Biochemist: What surface does this minibinder cover on its target, a bacterial 4-oxalocrotonate tautomerase-like domain-containing protein?

The target sequence is: MPFVTVSVHEGQLDDAQKARMISLVTDAVVEGEGYGAASRASTWVLIDEVPAGNFGVAGRQIRLADFQALMAARQAQAPAA

The 85-residue starting binder is: SKDRLDLDDPSIKLDLKIDSWQIKDKKGDTRFRGNFDLTLSFKNKKGESKVVKVSKEVIGFKFEDLRIIVKDLLKEIPKIGLKLN

A model of the two together, with the target as the first chain:
């Protein structure tokens, strides 16, 4: 049976978004394009939330707000095309 | 269909790691950035353990795009798995 583990950072998703993530991921597995289909009843999805401070970038421990600032700066440097 | 893995097989493990952050675009709209790491673990017909990994970075996606992003990752498994016997 498919056992899907989804790792996301704590604080990014509210409860409704978690439910929708479970639904969207399950649908993708059940549809099984190109590799096979799984039964919906046998598909498991676990959301594993990474606590604040358990994430590191460039060897530094960072929190969600620090990561969002870093990603915003990186996007400002992205190519126009 | 006979060329496909039986994903309901309990010996097949599918792990999806999404390292995702909610971000704002330049207009202030909510988007996501994520690294998607798909790992498929199975035993071949000889009983040998095999692992297939597919990774993708997607920047600026909407939450609803998760379904198609994951489906696209799953489509890569047969291409890799067929080469691993």
């Amino acid at each position: 049976m498919p056992f899907v583990t989804v790792s996301v950072h704590e604080g990014q998703l509210d409860d409704a978004q978690k439910a929708r993530m479970i639904s969207l991921v399950t649908d993708a597995v059940v549809e099984g394009e190109g590799y096979g289909a799984a039964s919906r009843a046998s598909t498991w999805v676990l959301i594993d939330e990474v606590p604040a401070g358990n994430f590191g970038v460039a060897g530094r421990q960072i929190r969600l707000a620090d990561f969002q600032a870093l990603m915003a700066a990186r996007q400002a440097q992205a190519p126009a095309a | 269909s006979k060329d496909r893995l039986d994903l309901d097989d309990p010996s097949i493990k599918l792990d999806l790691k999404i390292d995702s952050w909610q971000i704002k675009d330049k207009k202030g709209d909510t988007r996501f950035r994520g690294n998607f790491d798909l790992t498929l673990s199975f035993k071949n017909k000889k009983g040998e353990s095999k692992v297939v990994k597919v990774s993708k970075e997607v920047i600026g996606f909407k939450f609803e795009d998760l379904r198609i992003i994951v489906k696209d990752l799953l489509k890569e498994i047969p291409k890799i798995g067929l080469k691993l016997n």

Structural biologist: Its first strand pairs with a target strand, its helix lies along a target helix, and an early loop meets a target loop. All structures and outcomes here are computed predictions, not measurements.

Biochemist: Binder Leu5 makes a backbone hydrogen bond to target Tyr35, and binder Asp8 contacts target Met1, Ala38 and Ser39. Does swapping leucine 5 to arginine and aspartate 8 to leucine make a better binder?

Structural biologist: No, a worse one is predicted. Neither new residue keeps a stable contact, and the binder shifts. Losing aspartate's hydrogen bonds to target Ser39 may loosen the loop.

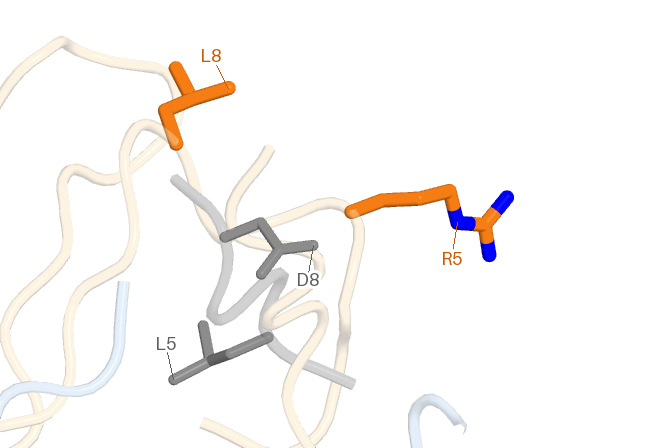
Leucine 5 to arginine and aspartate 8 to leucine, with the old binder overlaid on the new pose, old side chains gray, new ones orange, and no target residues (otherwise blue) close enough to draw. These views use one predicted model apiece and draw its polar contacts as dashes; the description keeps to bonds found in a majority of the models.

Biochemist: Binder Leu16 pairs with the target strand and touches its Val4, while binder Ile77 meets target Tyr35. Could leucine 16 to histidine with isoleucine 77 to methionine weaken the interaction?

Structural biologist: Yes, weakening is expected. Both positions disengage, and the binder sits differently. Polar histidine may suit the valine poorly, though either swap could be responsible.

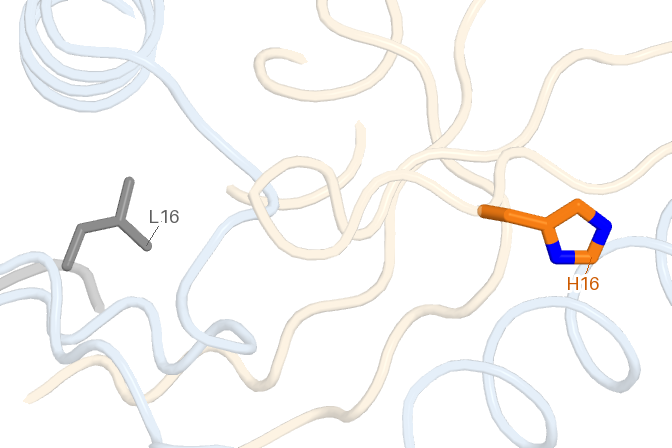
Leucine 16 to histidine, with the old binder overlaid on the new pose and no target residue within range.

Biochemist: Binder Asp9 bonds to target Met1 through the backbone, and binder Arg33 touches target Met71 near positively charged Arg74. Does aspartate 9 to glutamate with arginine 33 to methionine leave less affinity?

Structural biologist: Yes, less is predicted. Methionine keeps the Met71 contact without the charge repulsion, but glutamate loses the backbone bond and binder Asp8 loses contacts. Loop disruption may outweigh the electrostatic relief.

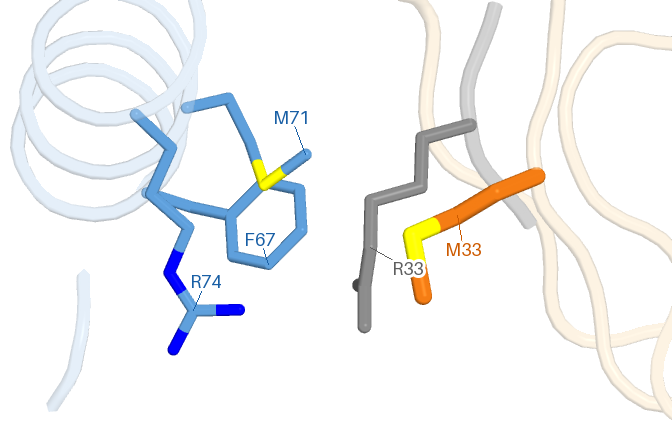
Arginine 33 to methionine, beside target Phe67, Met71 and Arg74.

Biochemist: Binder Ile18 contacts target Val6 and Ser7, and binder Pro78 rests on target Tyr35. Is binding enhanced by isoleucine 18 to asparagine with proline 78 to serine?

Structural biologist: No, predicted binding is diminished. The candidate cannot be placed reliably, so lost hydrophobic packing is only a guess.

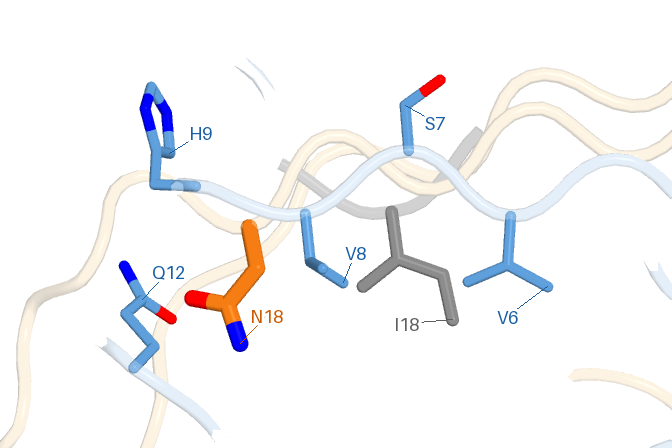
Isoleucine 18 to asparagine, overlaid on the earlier pose near target Val6, Ser7 and Val8.

Biochemist: Binder Trp21 lies against target Phe67, while binder Lys75 has no lasting partner. Does tryptophan 21 to leucine with lysine 75 to tyrosine improve the binder?

Structural biologist: No, it is modelled as worse. Its placement is again uncertain, so contacts cannot explain why.

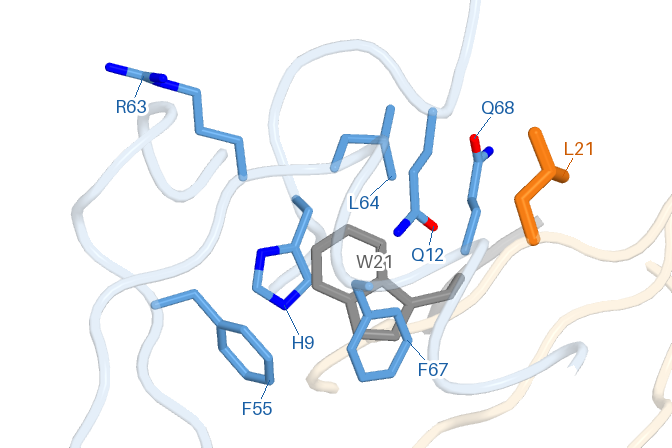
Tryptophan 21 to leucine, overlaid on the earlier pose near target His9, Phe55 and Phe67.

Biochemist: In the binder helix, Val70 touches target Ala28. Could valine 70 to leucine, with the unengaged lysine 75 to arginine, weaken binding?

Structural biologist: Yes, the prediction is weaker. Leucine adds target Val25 and arginine forms a salt bridge with target Glu33, but binder Arg67 leaves target Leu24 and Asp27. Extra bulk may disturb how the helices fit.

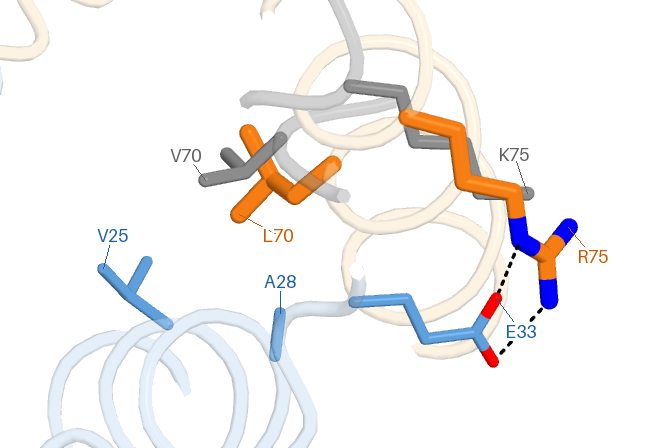
Valine 70 to leucine and lysine 75 to arginine, with target Val25, Ala28 and Glu33.

Biochemist: Binder Leu7 sits against target Tyr35 and Ala38. Does a candidate with leucine 7 to proline and lysine 75 to serine retain less affinity?

Structural biologist: Yes, it is computed to retain less. Serine stays unengaged, while proline keeps Tyr35 and bonds to the backbone of target Met1. Binder Asp8 loses its bonds to target Ser39, perhaps because proline constrains the loop.

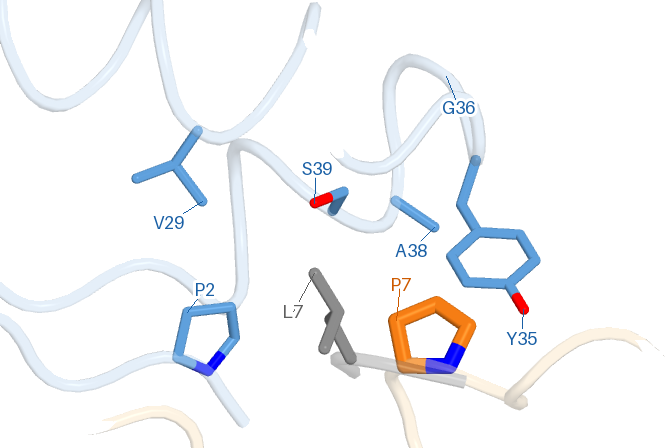
Leucine 7 to proline, near target Tyr35, Ala38 and Ser39.

Biochemist: The starting design is still the current lead. Its Ser20, on the first strand, only grazes target His9 and Gln12. Is binding enhanced by serine 20 to leucine?

Structural biologist: Yes, greatly in the prediction, and this becomes the current lead. Leucine settles against target Val6 and Val8, and its backbone bonds to target Ser7. It probably covers hydrophobic surface that serine cannot, securing the strand pairing.

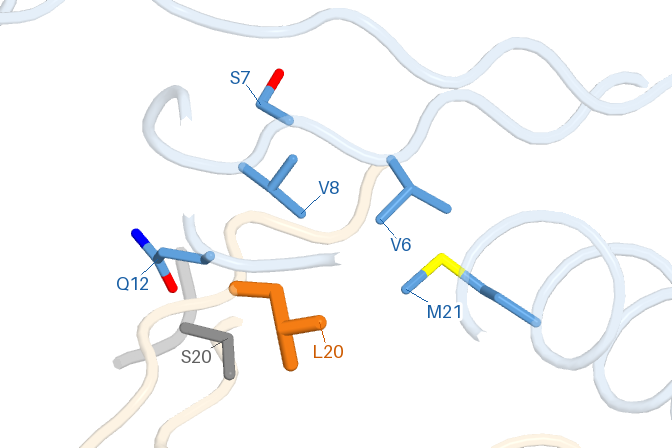
Serine 20 to leucine, with target Val6, Ser7 and Val8.

Biochemist: Binder Leu5 now makes backbone bonds to target Tyr35 and Ala37, and binder Arg33 touches target Phe67. Does leucine 5 to proline with arginine 33 to proline make a better binder?

Structural biologist: No, a far worse one is predicted. The prolines touch target Tyr35 and Met71 respectively, but those backbone bonds vanish. Proline lacks an amide hydrogen and may distort both the loop and the second strand.

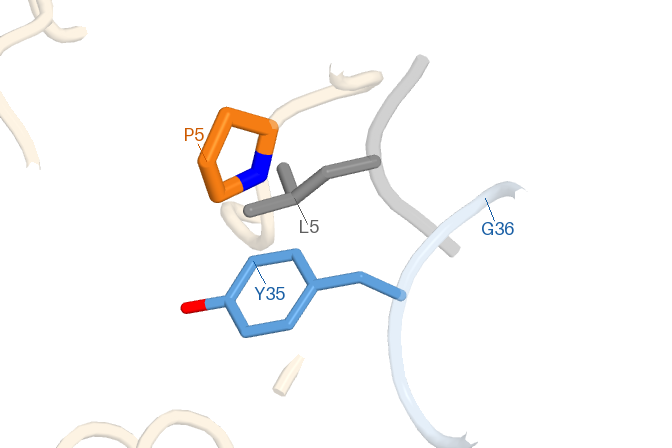
Leucine 5 to proline, beside target Tyr35 and Gly36.

Biochemist: Binder Asp8 bonds to target Ser39 and Ser42, and binder Trp21 nestles among target His9, Phe55, Ile62, Arg63, Leu64 and Phe67. Could aspartate 8 to leucine with tryptophan 21 to isoleucine weaken the interaction?

Structural biologist: Yes, that is expected. Leucine merely brushes Ser42, and isoleucine keeps only Phe67. Lost hydrogen bonds and an underfilled pocket could both contribute.

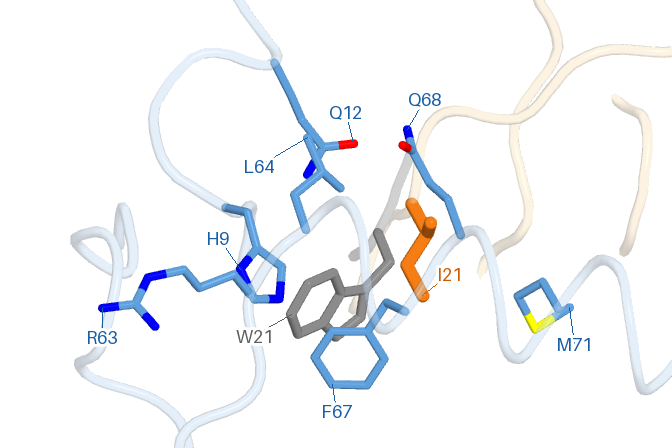
Tryptophan 21 to isoleucine, near target His9, Leu64 and Phe67.

Biochemist: Binder Leu20 covers target Val6 and Val8, while binder Lys75 skims target Glu33. Does leucine 20 to histidine with lysine 75 to isoleucine retain less affinity than the current lead?

Structural biologist: Yes, far less is predicted. The binder shifts, histidine turns to target His9 and Phe67, and isoleucine finds no stable partner. A polar ring probably suits the valine patch poorly.

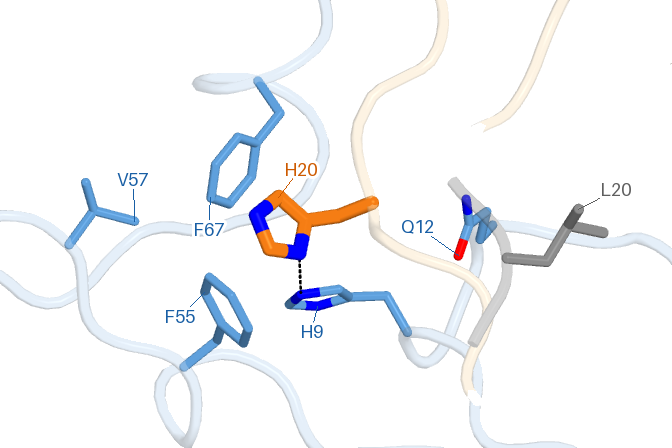
Leucine 20 to histidine, with the old binder overlaid on the new pose near target His9 and Phe67.

Biochemist: Binder Leu16 pairs with target Phe3 and Thr5 and touches Val4 between them; binder Phe32 meets target Leu13. Is binding enhanced by leucine 16 to isoleucine with phenylalanine 32 to proline?

Structural biologist: No, modelled binding is diminished. Isoleucine preserves its contacts, but proline loses Leu13 and binder Trp21 loses part of its pocket. I suspect proline disturbs the second strand.

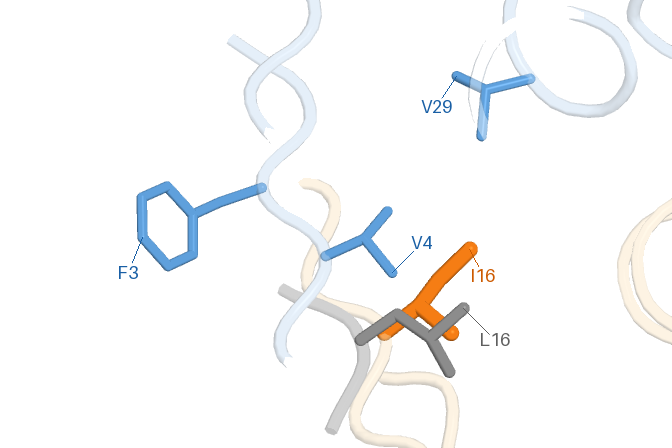
Leucine 16 to isoleucine, with target Phe3, Val4 and Val29.

Biochemist: Binder Leu7 contacts target Met1, Pro2, Ala37 and Ala38, and binder Trp21 fills its pocket. Does leucine 7 to tryptophan with tryptophan 21 to valine give a better binder?

Structural biologist: No, a worse one by prediction. The new tryptophan rests on target Tyr35, valine reaches only target Phe67, and binder Asp8 releases target Ser39. The loop may be crowded and the pocket underfilled.

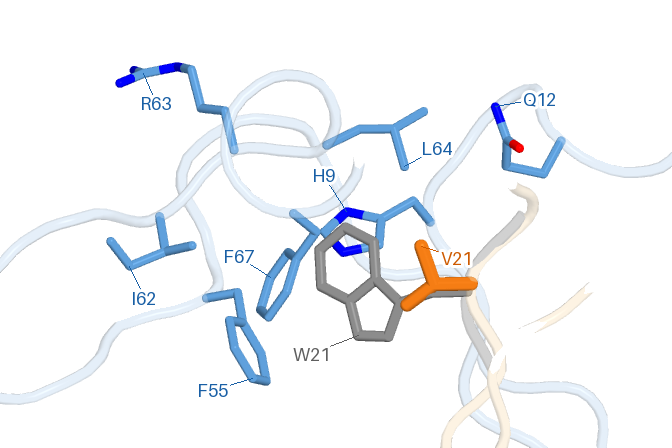
Tryptophan 21 to valine, near target His9, Phe55, Ile62 and Phe67.

Biochemist: Binder Phe63 touches target Leu13, Gln17, Arg20, Met21 and Leu24. Binder Arg67 lies along that target helix, forming salt bridges with its Asp27 and Glu31. Could phenylalanine 63 to aspartate with arginine 67 to alanine weaken binding?

Structural biologist: Yes, weakening is predicted. Aspartate pairs with target Arg20, but binder Glu64 loses that partner, and alanine hardly reaches the target. The new bridge probably cannot repay the lost packing and charge pairing.

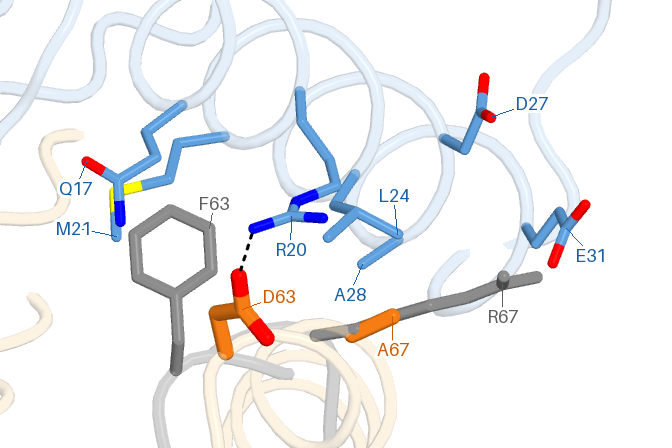
Phenylalanine 63 to aspartate and arginine 67 to alanine, with target Arg20, Leu24, Asp27 and Glu31.

Biochemist: Binder Ile18 covers target Val6 and pairs with the flanking Thr5 and Ser7; binder Gln22 bonds to target Gln12 and Gln68. Does isoleucine 18 to asparagine with glutamine 22 to arginine leave less affinity?

Structural biologist: Yes, much less is expected. Arginine bonds to target Gln12 and Gln17, but asparagine loses the strand pairing and the binder shifts. As with the earlier asparagine candidate, losing a hydrophobic, strand-favoring residue may be the cause.

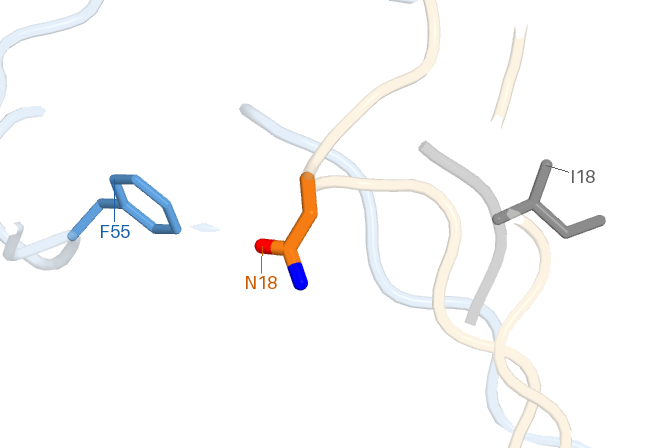
Isoleucine 18 to asparagine, with the old binder overlaid on the new pose near target Phe55.

Biochemist: Binder Leu20 holds the target's valine patch, while binder Leu82 has no regular target contact. Is binding enhanced by leucine 20 to tyrosine with leucine 82 to tyrosine?

Structural biologist: No, predicted binding falls sharply. Binder Tyr20 touches target Val8, Leu13 and Met21 but gives up Val6 and the Ser7 backbone bond. Binder Trp21 also loses contacts, and Tyr82 stays unengaged. The ring at position 20 may be too bulky.

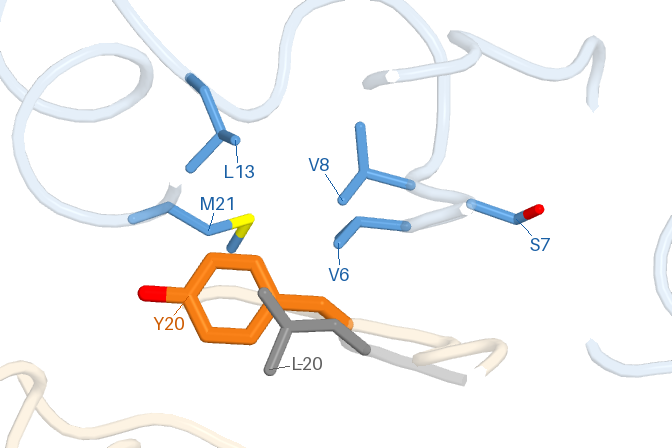
Leucine 20 to tyrosine, with target Val6, Val8, Leu13 and Met21.

Biochemist: Binder Leu16 lies against target Val4, and binder Ile23 against target Phe67 and Met71. Does leucine 16 to isoleucine with isoleucine 23 to tryptophan make a better binder?

Structural biologist: Yes, it is predicted to, and both swaps enter the current lead. Isoleucine keeps the same contacts, while tryptophan adds target Gln68. The broader ring plausibly covers that helix better, though neither swap is isolated.

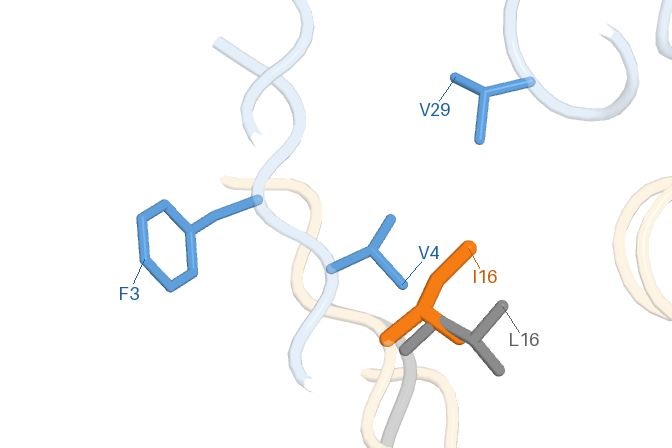
Leucine 16 to isoleucine, beside target Phe3, Val4 and Val29.

Biochemist: Binder Asp19 now hydrogen-bonds to target Ser7, and binder Leu74 touches target Val29. Could aspartate 19 to isoleucine with leucine 74 to valine weaken the interaction?

Structural biologist: Unlikely; it is expected to strengthen it, and both join the current lead. Isoleucine reaches target Phe55, valine meets target Val29 and Gly32, and the binder loop trades some contacts for target Glu33. Added hydrophobic cover or a closer helix fit could explain it.

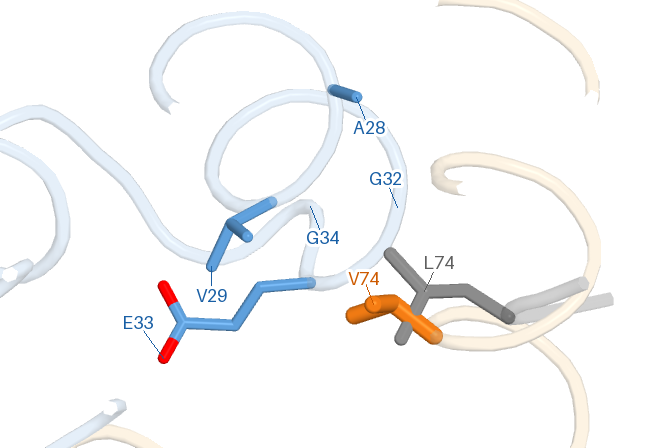
Leucine 74 to valine, near target Val29, Gly32 and Glu33.

Biochemist: Binder Phe63 now rests on target Arg20, Met21 and Leu24. Does the phenylalanine 63 to arginine candidate retain less affinity?

Structural biologist: No, about the same is predicted, so the current lead stays. Arginine only skims that surface, suggesting the ring is dispensable. The earlier loss may therefore reflect aspartate itself or the removal of binder Arg67.

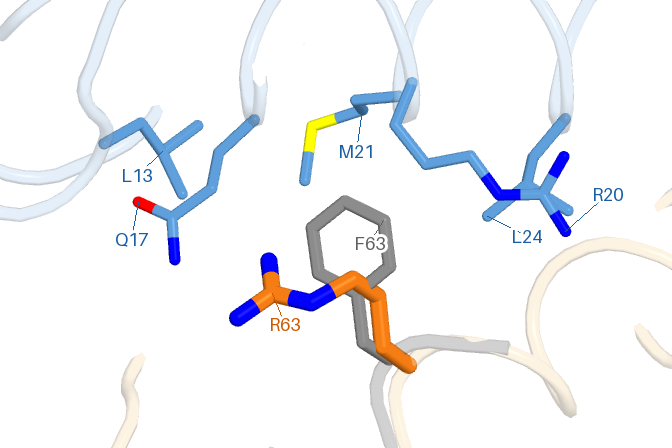
Phenylalanine 63 to arginine, with target Arg20, Met21 and Leu24.

Biochemist: Which candidate is best overall?

Structural biologist: The one combining serine 20 to leucine, leucine 16 to isoleucine, isoleucine 23 to tryptophan, aspartate 19 to isoleucine and leucine 74 to valine. It is predicted to be far better than the start, with a confidently modelled interface.

Its sequence is: SKDRLDLDDPSIKLDIKIILWQWKDKKGDTRFRGNFDLTLSFKNKKGESKVVKVSKEVIGFKFEDLRIIVKDLVKEIPKIGLKLN

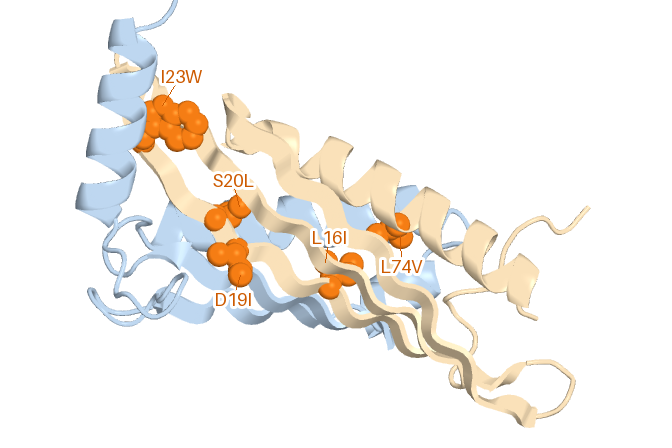
The whole final complex, with the target pale blue, the binder pale orange and side chains that differ from the start as orange spheres.

Biochemist: What does this target want from a binder?

Structural biologist: The predictions favor a strand paired with target Met1 through Ser7, carrying aliphatic side chains at binder positions 16, 18 and 20. Leucine at 20, against target Val6 and Val8, has the clearest support. Paired swaps suggest isoleucine at 19 against target Phe55, and tryptophans at 21 and 23 around target Phe67.

On the binder helix, they favor compact valines at 70 and 74 and Arg67 paired with target Glu31, while position 63 accepts phenylalanine or arginine. In the loop, they favor keeping binder Asp8 bonded to target Ser39.

With the caution that these swaps come in pairs, they disfavor histidine at binder position 16, asparagine at 18, histidine or tyrosine at 20, smaller residues at 21, and prolines in the contacting loop or second strand.